# Substitutions in a minibinder against a TetR/AcrR family regulator

The target is a TetR/AcrR family transcriptional regulator C-terminal domain-containing protein from Gammaproteobacteria.

Target sequence: HAEVALREQLRDLLTGKMRTLNDSSFLDLARVVVGATIHSPERAQVWLARINEREETFSAWIRAAQKDGRLKPVDPGFAATQVHALLKSFAFWPQVTFGAALLSPEKQDEIVESTLNLFLGWYEKPTAS

Starting binder sequence: MESLFERLKKKAAEFFGLVDGDDEEFVRELARAIERYLKKHGLGDDDDDDDDDDLSDDELKEIFFKIMDNIFR

Modelled complex:
């Protein structure tokens, strides 16, 4: 069942990213880095450029799924940025900037399901049947 | 003989394009935060130099990149 396989692949990726973000030691680390980027935007641009020298996991997954005819032909980097933004708006930025608490397992699941629905609802190609 | 902390300071300076002595506080804070992260996840959990042999410079570099990737992207 192609649709189920694609959704489950994305769920695994989102759950993995969520687990990384919803971690107090990771967020402590993130506060140090984000603080530095706010104080030095010119250097932050250099640092982001180094990161962008490699294609990241979501972009690679999107590109592979497009090659299989499963996702609409869009720029994979652009779509990956949207996926990251959907997660980080709940699981990263409130914690880093406002000291919000880590998310409950129930809230994590809610966010992952919502992200799956938003992303696939727009980008998934219909299955031939 | 370099401790994990000293190796992490060098990786941070290298990644962020920092020269010797620049941003010493940032480099120390970042190295300490990464060291704590690694220990929490069982990647550098050791109280002496012998376990530094379990993480190569290439492995540290890759871990560092993945952490920064998740922060920036």
């Amino acid at each position: 069942h192609a649709e189920v396989a694609l959704r489950e692949q994305l769920r695994d990726l989102l759950t993995g990213k969520m687990r990384t973000l919803n971690d107090s030691s990771f967020l402590d680390l993130a506060r140090v880095v984000v603080g530095a980027t706010i104080h030095s935007p010119e250097r932050a641009q250099v640092w982001l450029a180094r990161i962008n020298e490699r294609e990241e996991t979501f972009s690679a997954w999107i590109r592979a799924a497009q090659k299989d005819g499963r996702l609409k032909p869009v720029d994979p980097g652009f779509a990956a940025t949207q996926v990251h933004a959907l997660l980080k708006s709940f699981a990263f930025w409130p914690q880093v900037t406002f000291g919000a608490a880590l998310l409950s397992p129930e809230k994590q699941d809610e966010i992952v399901e919502s992200t799956l629905n938003l992303f696939l609802g727009w980008y998934e190609k219909p299955t031939a049947s | 003989m370099e401790s994990l902390f000293e190796r992490l300071k060098k990786k941070a300076a290298e990644f962020f394009g920092l020269v010797d002595g620049d941003d010493e506080e940032f480099v120390r804070e970042l190295a300490r935060a990464i060291e704590r992260y690694l220990k929490k996840h069982g990647l550098g959990d050791d109280d002496d130099d012998d376990d530094d042999d379990d993480l190569s410079d290439d492995e540290l570099k890759e871990i560092f990149f993945k952490i920064m990737d998740n922060i920036f992207r």

All structures and binding changes described here come from computation, and none has been measured.

1. The first candidate changes the binder from A to L at position 33, L to M at 38, I to T at 71 and F to L at 72. Binder A33 touches target L29, while L38 has no steady partner. In the third helix, I71 meets target F26, L29, A30 and V33, and F72 meets V33, T37, W47 and I51. Predicted binding is essentially unchanged, so the starting design remains the baseline. L33 extends to target D28 and V32, but T71 loses F26 and L29, and L72 touches only W47 and L48. Gains and losses may cancel.

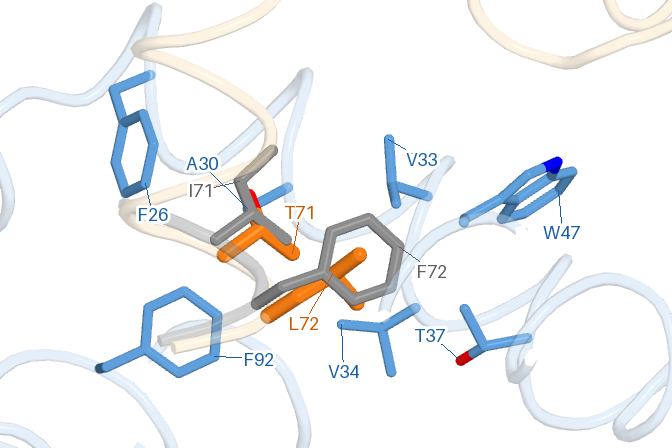
I to T at 71 and F to L at 72 near target F26, V33 and W47, with old side chains gray, new ones orange and target residues blue. Throughout, dashed lines are the polar contacts of just the one model drawn; the description keeps to bonds found in a majority of the models.

2. Next come F to H at position 16, E to Q at 29, R to M at 36 and D to S at 69. Binder F16 lies against target W47 and hydrogen bonds to it through the backbone. E29 touches target V32, D69 touches I51, and R36 has no steady contact. The set is predicted to weaken binding sharply. H16 still reaches W47 and adds R43, while Q29 and S69 only graze their partners. Polar histidine may cover the tryptophan less well than phenylalanine does, though its effect is not isolated.

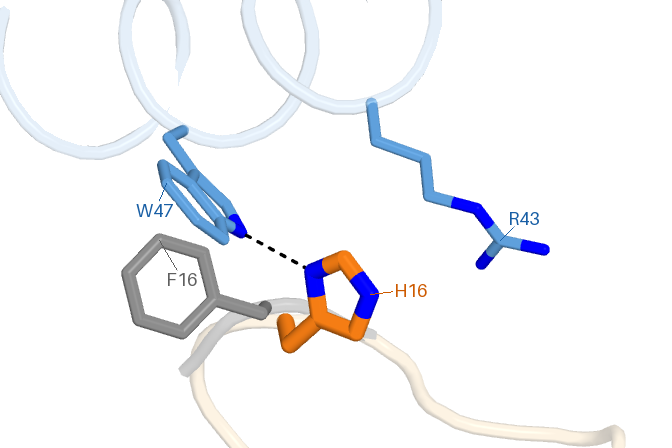
F to H at 16, with target R43 and W47.

3. This candidate combines A to L at position 33, F to H at 65, M to L at 68 and R to N at 73. On the target, the alanine touches L29, the phenylalanine I51 and R54, and the methionine V33. The terminal arginine hydrogen bonds to N52 and the backbone of I51 and R54, and rests against E56. Together they are predicted to strengthen binding, and this becomes the baseline. L33 spans target D28, L29 and V32, H65 keeps the old partners, and L68 settles against W47 and I51. N73 lies by H84 and makes backbone hydrogen bonds with K17 and K88. Better coverage of nonpolar surface plausibly helps, even though binder D69 now sits near the like-charged target E56.

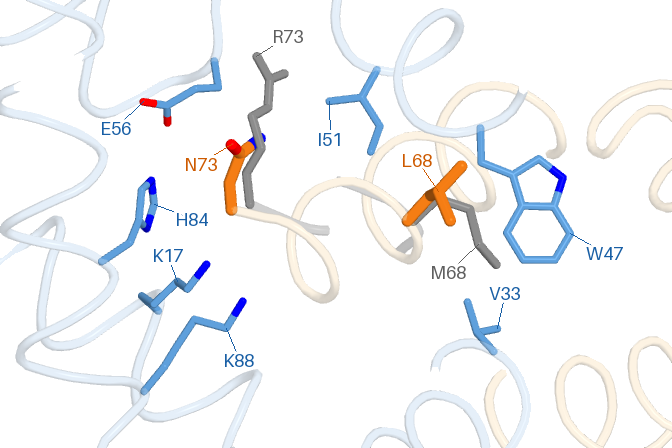
R to N at 73 and M to L at 68, with target W47, I51, H84 and K88.

4. Three hydrophobic residues shrink: F to L at position 26, I to V at 71 and F to L at 72. Binder F26 contacts target V32, A36 and W47. I71 contacts target F26, A30 and V33, and F72 spans V33, T37, W47, L48 and I51. The predicted effect is stronger binding, and all three substitutions enter the baseline. L26 meets target A36 and R43, V71 keeps its partners and its backbone hydrogen bond to K88, and L72 retains W47, L48 and I51. Elsewhere, binder L30 gains target V32, Y37 regains L29, and H65 hydrogen bonds to R54, although N73 loses K17. Smaller side chains may let the helices seat better.

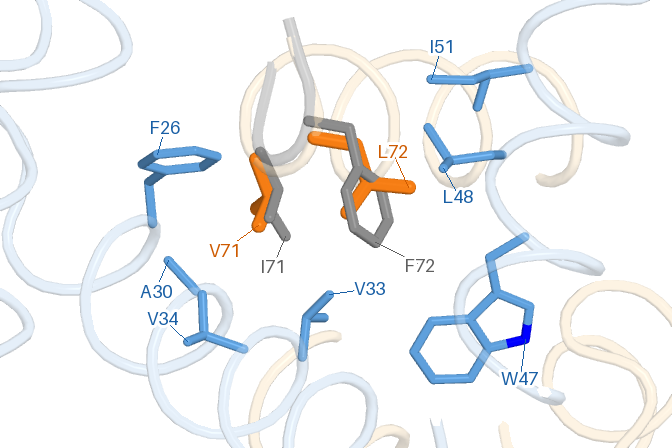
I to V at 71 and F to L at 72, with target F26, A30, V33, W47, L48 and I51.

5. The substitutions are L to Y at position 33, I to V at 34, L to I at 68 and N to Q at 73. Binder L33 covers target D28, L29 and V32, I34 touches L29, L68 bridges W47 and I51, and N73 meets H84 and K88. Binding is predicted to weaken. Y33 and V34 keep the same partners, but I68 loses W47, and Q73 trades the K88 hydrogen bond for one to N52. Isoleucine branches closer to the backbone than leucine, which may keep it from the tryptophan.

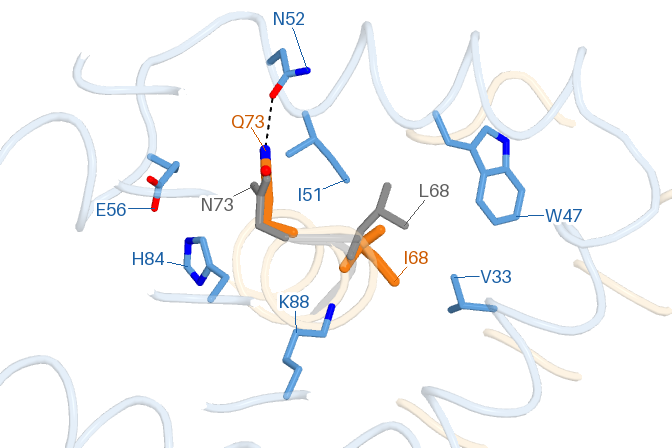
N to Q at 73 and L to I at 68, with target W47, I51, N52, H84 and K88.

6. Along the second helix, the candidate has Y to F at position 37, K to H at 40 and H to N at 41. The tyrosine rests on target S25, F26 and L29. The lysine forms a salt bridge with target D23 and a hydrogen bond with S24, and the histidine hydrogen bonds to D23. Predicted binding holds steady, and the baseline stands. F37 covers the same surface, and H40 and N41 both hydrogen bond to target D23. The hydroxyl and salt bridge appear dispensable.

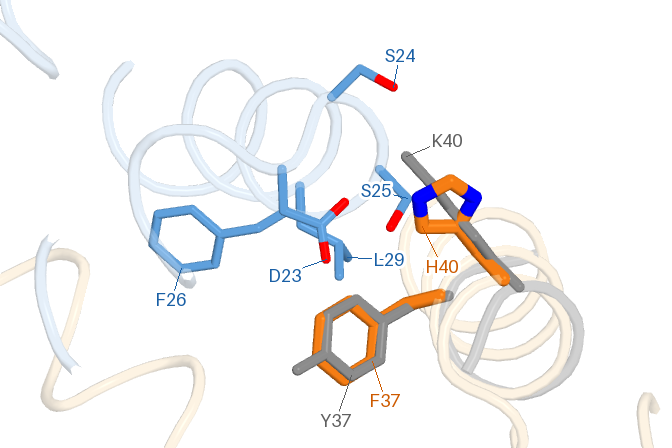
Y to F at 37 and K to H at 40, with target D23, S24, S25, F26 and L29.

7. Here we have F to L at position 16, L to W at 18, I to W at 34 and D to V at 69. These residues face target W47, R43, L29 and E56, respectively. The combination is predicted to weaken binding. L16 touches W47 without the backbone hydrogen bond, W18 finds no steady partner, and W34 only brushes L29. V69 removes the like-charge pairing and touches I51, but this apparently cannot offset the losses. Both replacements of binder F16 have now appeared in poorer candidates.

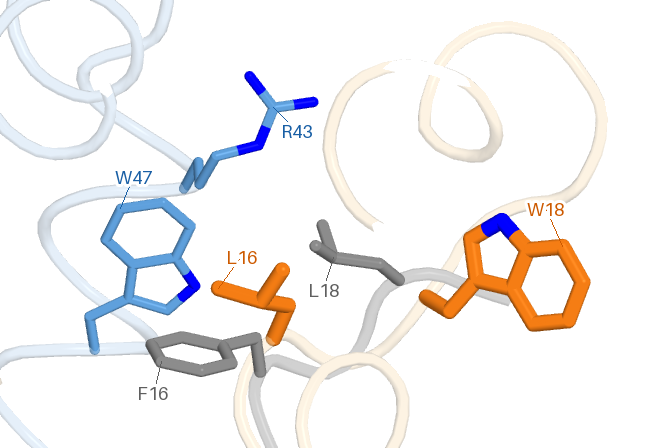
F to L at 16 and L to W at 18, with target R43 and W47.

8. This candidate carries L to I at position 33, N to L at 70 and N to K at 73. Binder L33 covers target D28, L29 and V32. N70 hydrogen bonds to target K17 beside T20 and F26, and N73 meets H84 and K88. A large loss of binding is predicted. I33 keeps its partners, while K73 leaves H84 and K88 for I51 and N52. L70 still lies against K17, but its side chain cannot accept a hydrogen bond. Leaving that lysine beside a nonpolar group is a plausible cost.

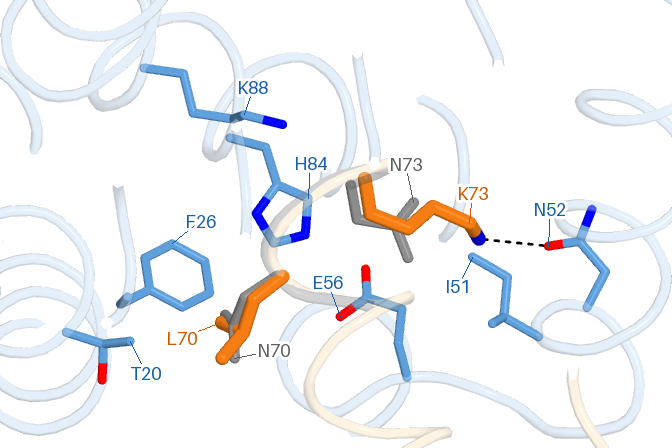
N to K at 73 and N to L at 70, with target T20, F26, I51, N52, H84 and K88.

9. The next set is Y to F at position 37, D to P at 45, D to S at 69 and N to R at 73. Binder Y37 rests on target S25, F26 and L29, D45 is in a loop without steady contacts, D69 is near target E56, and N73 meets H84 and K88. No real change in binding is predicted. F37 keeps its partners, P45 has none, S69 touches I51, and R73 returns to I51, N52 and E56. The terminus seems to have two workable arrangements, so asparagine may not have driven the gain in candidate 3.

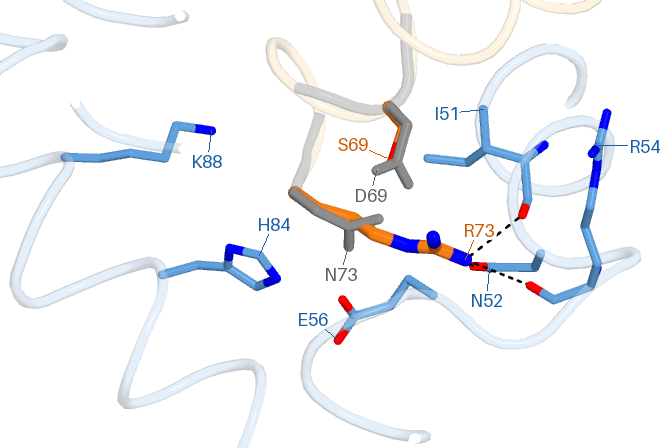
N to R at 73 and D to S at 69, with target I51, N52, E56, H84 and K88.

10. Y to F at position 37 returns, with L to I at 4 and K to F at 66. Only the tyrosine has steady target contacts, with S25, F26 and L29. The prediction puts binding level with the baseline. F37 preserves those contacts, I4 makes none, and F66 picks up target T20. Adding a ring at the edge of the interface seems to bring little.

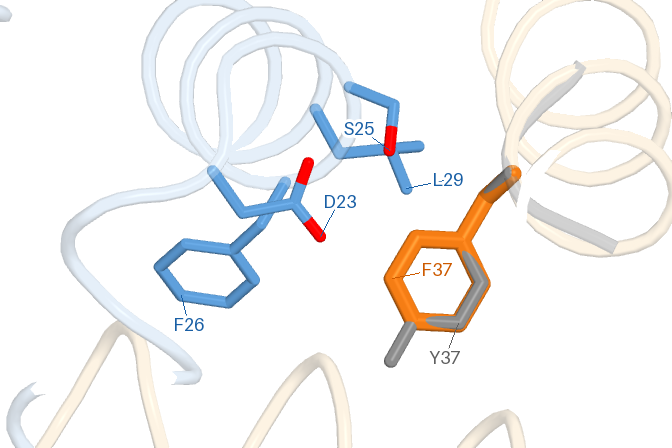
Y to F at 37, with target D23, S25, F26 and L29.

11. Now E to K at position 14 accompanies Y to F at 37 and D to S at 69. The glutamate grazes target R50, the tyrosine covers S25, F26 and L29, and the aspartate sits near E56. Predicted binding barely moves. K14 has no steady partner, F37 keeps the tyrosine's contacts, and S69 touches I51. The repulsion between binder D69 and target E56 is probably mild, since removing it yields no evident benefit.

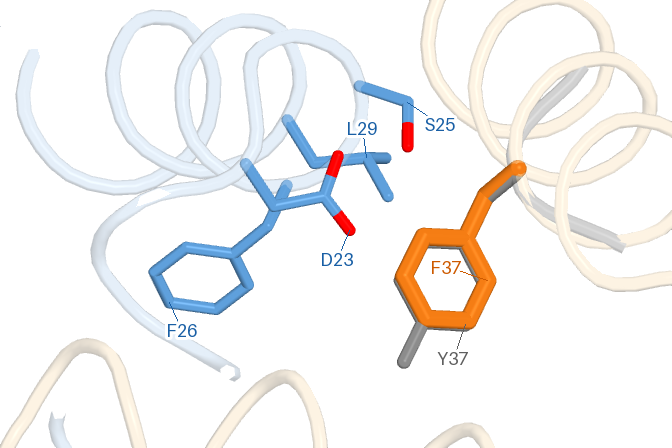
Y to F at 37 beside target S25, F26 and L29.

12. The candidate makes L to Q at position 33, I to V at 67, L to I at 68 and D to E at 69. Binder L33 covers target D28, L29 and V32, I67 touches L29, L68 bridges W47 and I51, and D69 is near E56. These substitutions are predicted to weaken binding. Q33 loses V32, and I68 again loses W47. V67 adds target F26, and E69 lies against E56. Thinner hydrophobic coverage is a likely reason, echoing candidate 5 at position 68.

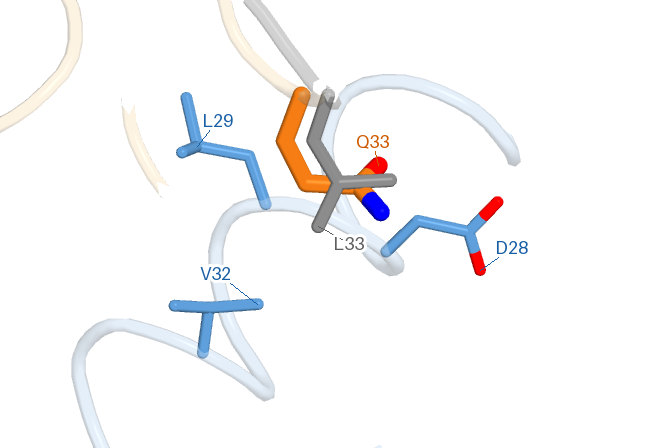
L to Q at 33, with target D28, L29 and V32.

13. The substitutions are D to W at position 23, L to H at 33, N to Y at 70 and V to M at 71. Binder D23 forms a salt bridge with target R43, L33 covers D28, L29 and V32, and N70 hydrogen bonds to K17. V71 sits against target F26, A30 and V33. Binding is predicted to weaken greatly. W23 hardly reaches R43, H33 keeps its partners, and Y70 touches K17 without a hydrogen bond. M71 extends to target L29 and F92, yet binder Y37 loses L29. Lost polar pairings and crowding at 71 could both contribute.

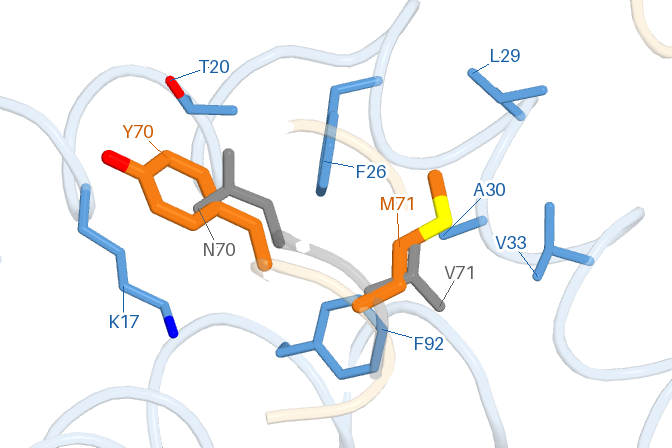
V to M at 71 and N to Y at 70, with target K17, F26, L29, V33 and F92.

14. Next are F to M at position 15, D to Y at 69 and V to L at 71. Binder F15 lies against target R50 with a backbone hydrogen bond, D69 is near E56, and V71 meets F26, A30 and V33. The set is predicted to weaken binding substantially. M15 loses the backbone bond, while Y69 gains hydrogen bonds to E56 and H84. Like methionine before it, L71 reaches target L29 as binder Y37 loses that contact. This suggests that extra bulk at 71 disturbs the neighboring helix, and new contacts need not mean a better fit.

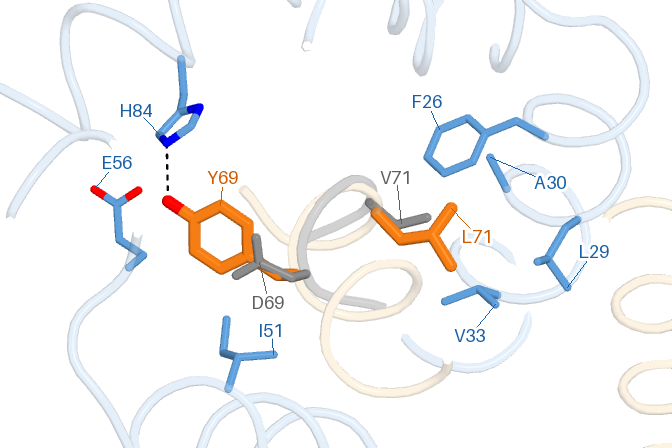
V to L at 71 and D to Y at 69, with target F26, L29, V33, E56 and H84.

15. This candidate has F to V at position 15, V to I at 27, I to T at 34 and N to R at 73. Binder F15 contacts target R50, V27 has no steady partner, I34 touches L29, and N73 meets H84 and K88. Binding is predicted to stay about the same. V15 keeps the backbone hydrogen bond to R50, T34 only skims L29, and R73 hydrogen bonds to the backbone of I51 and R54. At position 15, the backbone interaction may matter more than the ring.

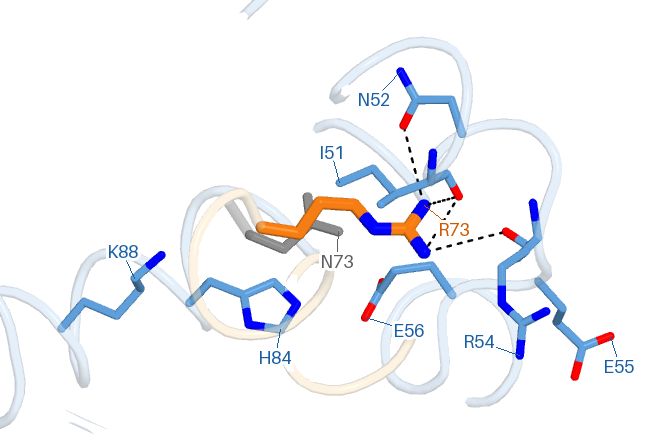
N to R at 73, with target I51, R54, E56, H84 and K88.

16. I to T at position 34 is joined by D to G at 53 and D to S at 69. The isoleucine touches target L29, D53 is a loop residue without steady contacts, and D69 is near target E56. The predicted effect on binding is negligible. G53 has no partner, and T34 and S69 make only glancing contact with L29 and I51, respectively. Both positions seem to tolerate a small polar residue, which makes serine at 69 an unlikely sole cause of the loss in candidate 2.

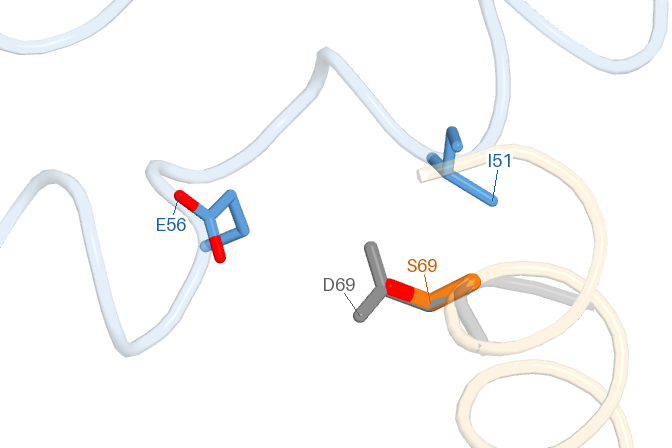
D to S at 69, with target I51 and E56.

17. Here the substitutions are V to D at position 19, K to H at 40 and E to R at 59. Only K40 steadily engages the target, through D23 and S24. Binding is predicted to be neither stronger nor weaker. H40 shifts to hydrogen bond with target S25, while D19 and R59 make no steady contact. The lost salt bridge may be worth little because water competes for such pairs at the edge of an interface.

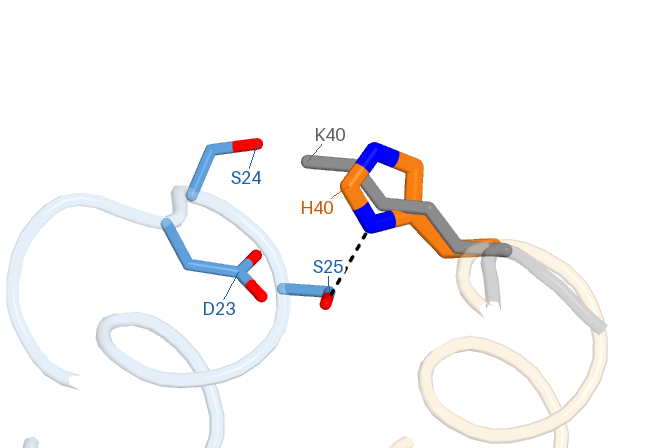
K to H at 40, with target D23, S24 and S25.

18. This candidate brings together I to T at position 34, K to H at 40 and N to R at 73. The old residues contact target L29, D23 and S24, and H84 and K88, respectively. Predicted binding remains comparable to the baseline. T34 skims L29, H40 rests against S25 without a hydrogen bond, and R73 reaches I51, N52, E56 and H84. These positions appear permissive even when changed together.

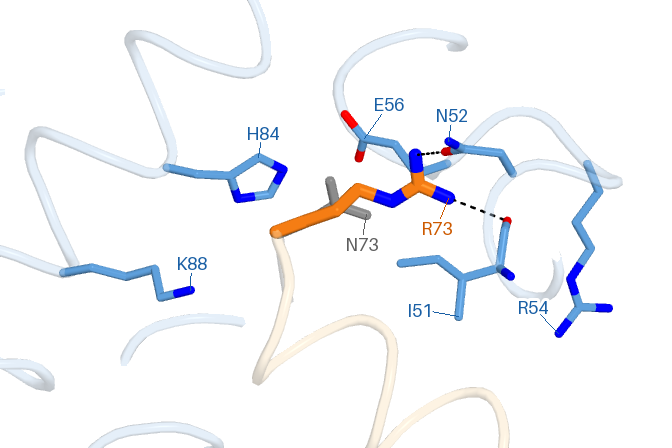
N to R at 73, with target I51, N52, E56, H84 and K88.

The best design is candidate 4, which is predicted to bind more strongly than the start and has a confidently modelled interface. It carries L33, H65, L68 and N73 from candidate 3, together with its own L26, V71 and L72.

Final binder sequence: MESLFERLKKKAAEFFGLVDGDDEELVRELARLIERYLKKHGLGDDDDDDDDDDLSDDELKEIFHKILDNVLN

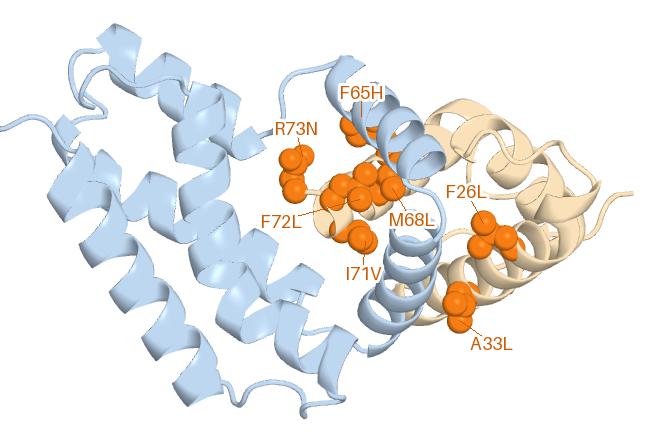
The final complex, with the target pale blue, the binder pale orange and side chains that differ from the start as orange spheres.

The predictions favor moderately sized hydrophobic side chains across the center of this interface, though every substitution was tested alongside others. Binder L33 and an aromatic residue at 37 cover the surface around target L29, L26 meets A36 and R43, and V71 fits against target F26, A30 and V33. Target W47 and I51 are best served by leucines at binder positions 68 and 72, with F16 also against the tryptophan. Among polar interactions, the predictions favor keeping binder N70 with target K17, the backbone hydrogen bonds from 15 to R50 and from 71 to K88, and, more tentatively, binder D23 with target R43.

There is more latitude at the margins, where threonine at 34, histidine at 40, serine at 69 and arginine at 73 all appear in candidates with unchanged predicted binding. The choices to avoid, as far as the predictions go, are leucine or methionine at 71, leucine or tyrosine at 70, isoleucine at 68, and the tested replacements for F16 and L33. This target seems to favor a close hydrophobic fit with its key polar partners satisfied over added bulk.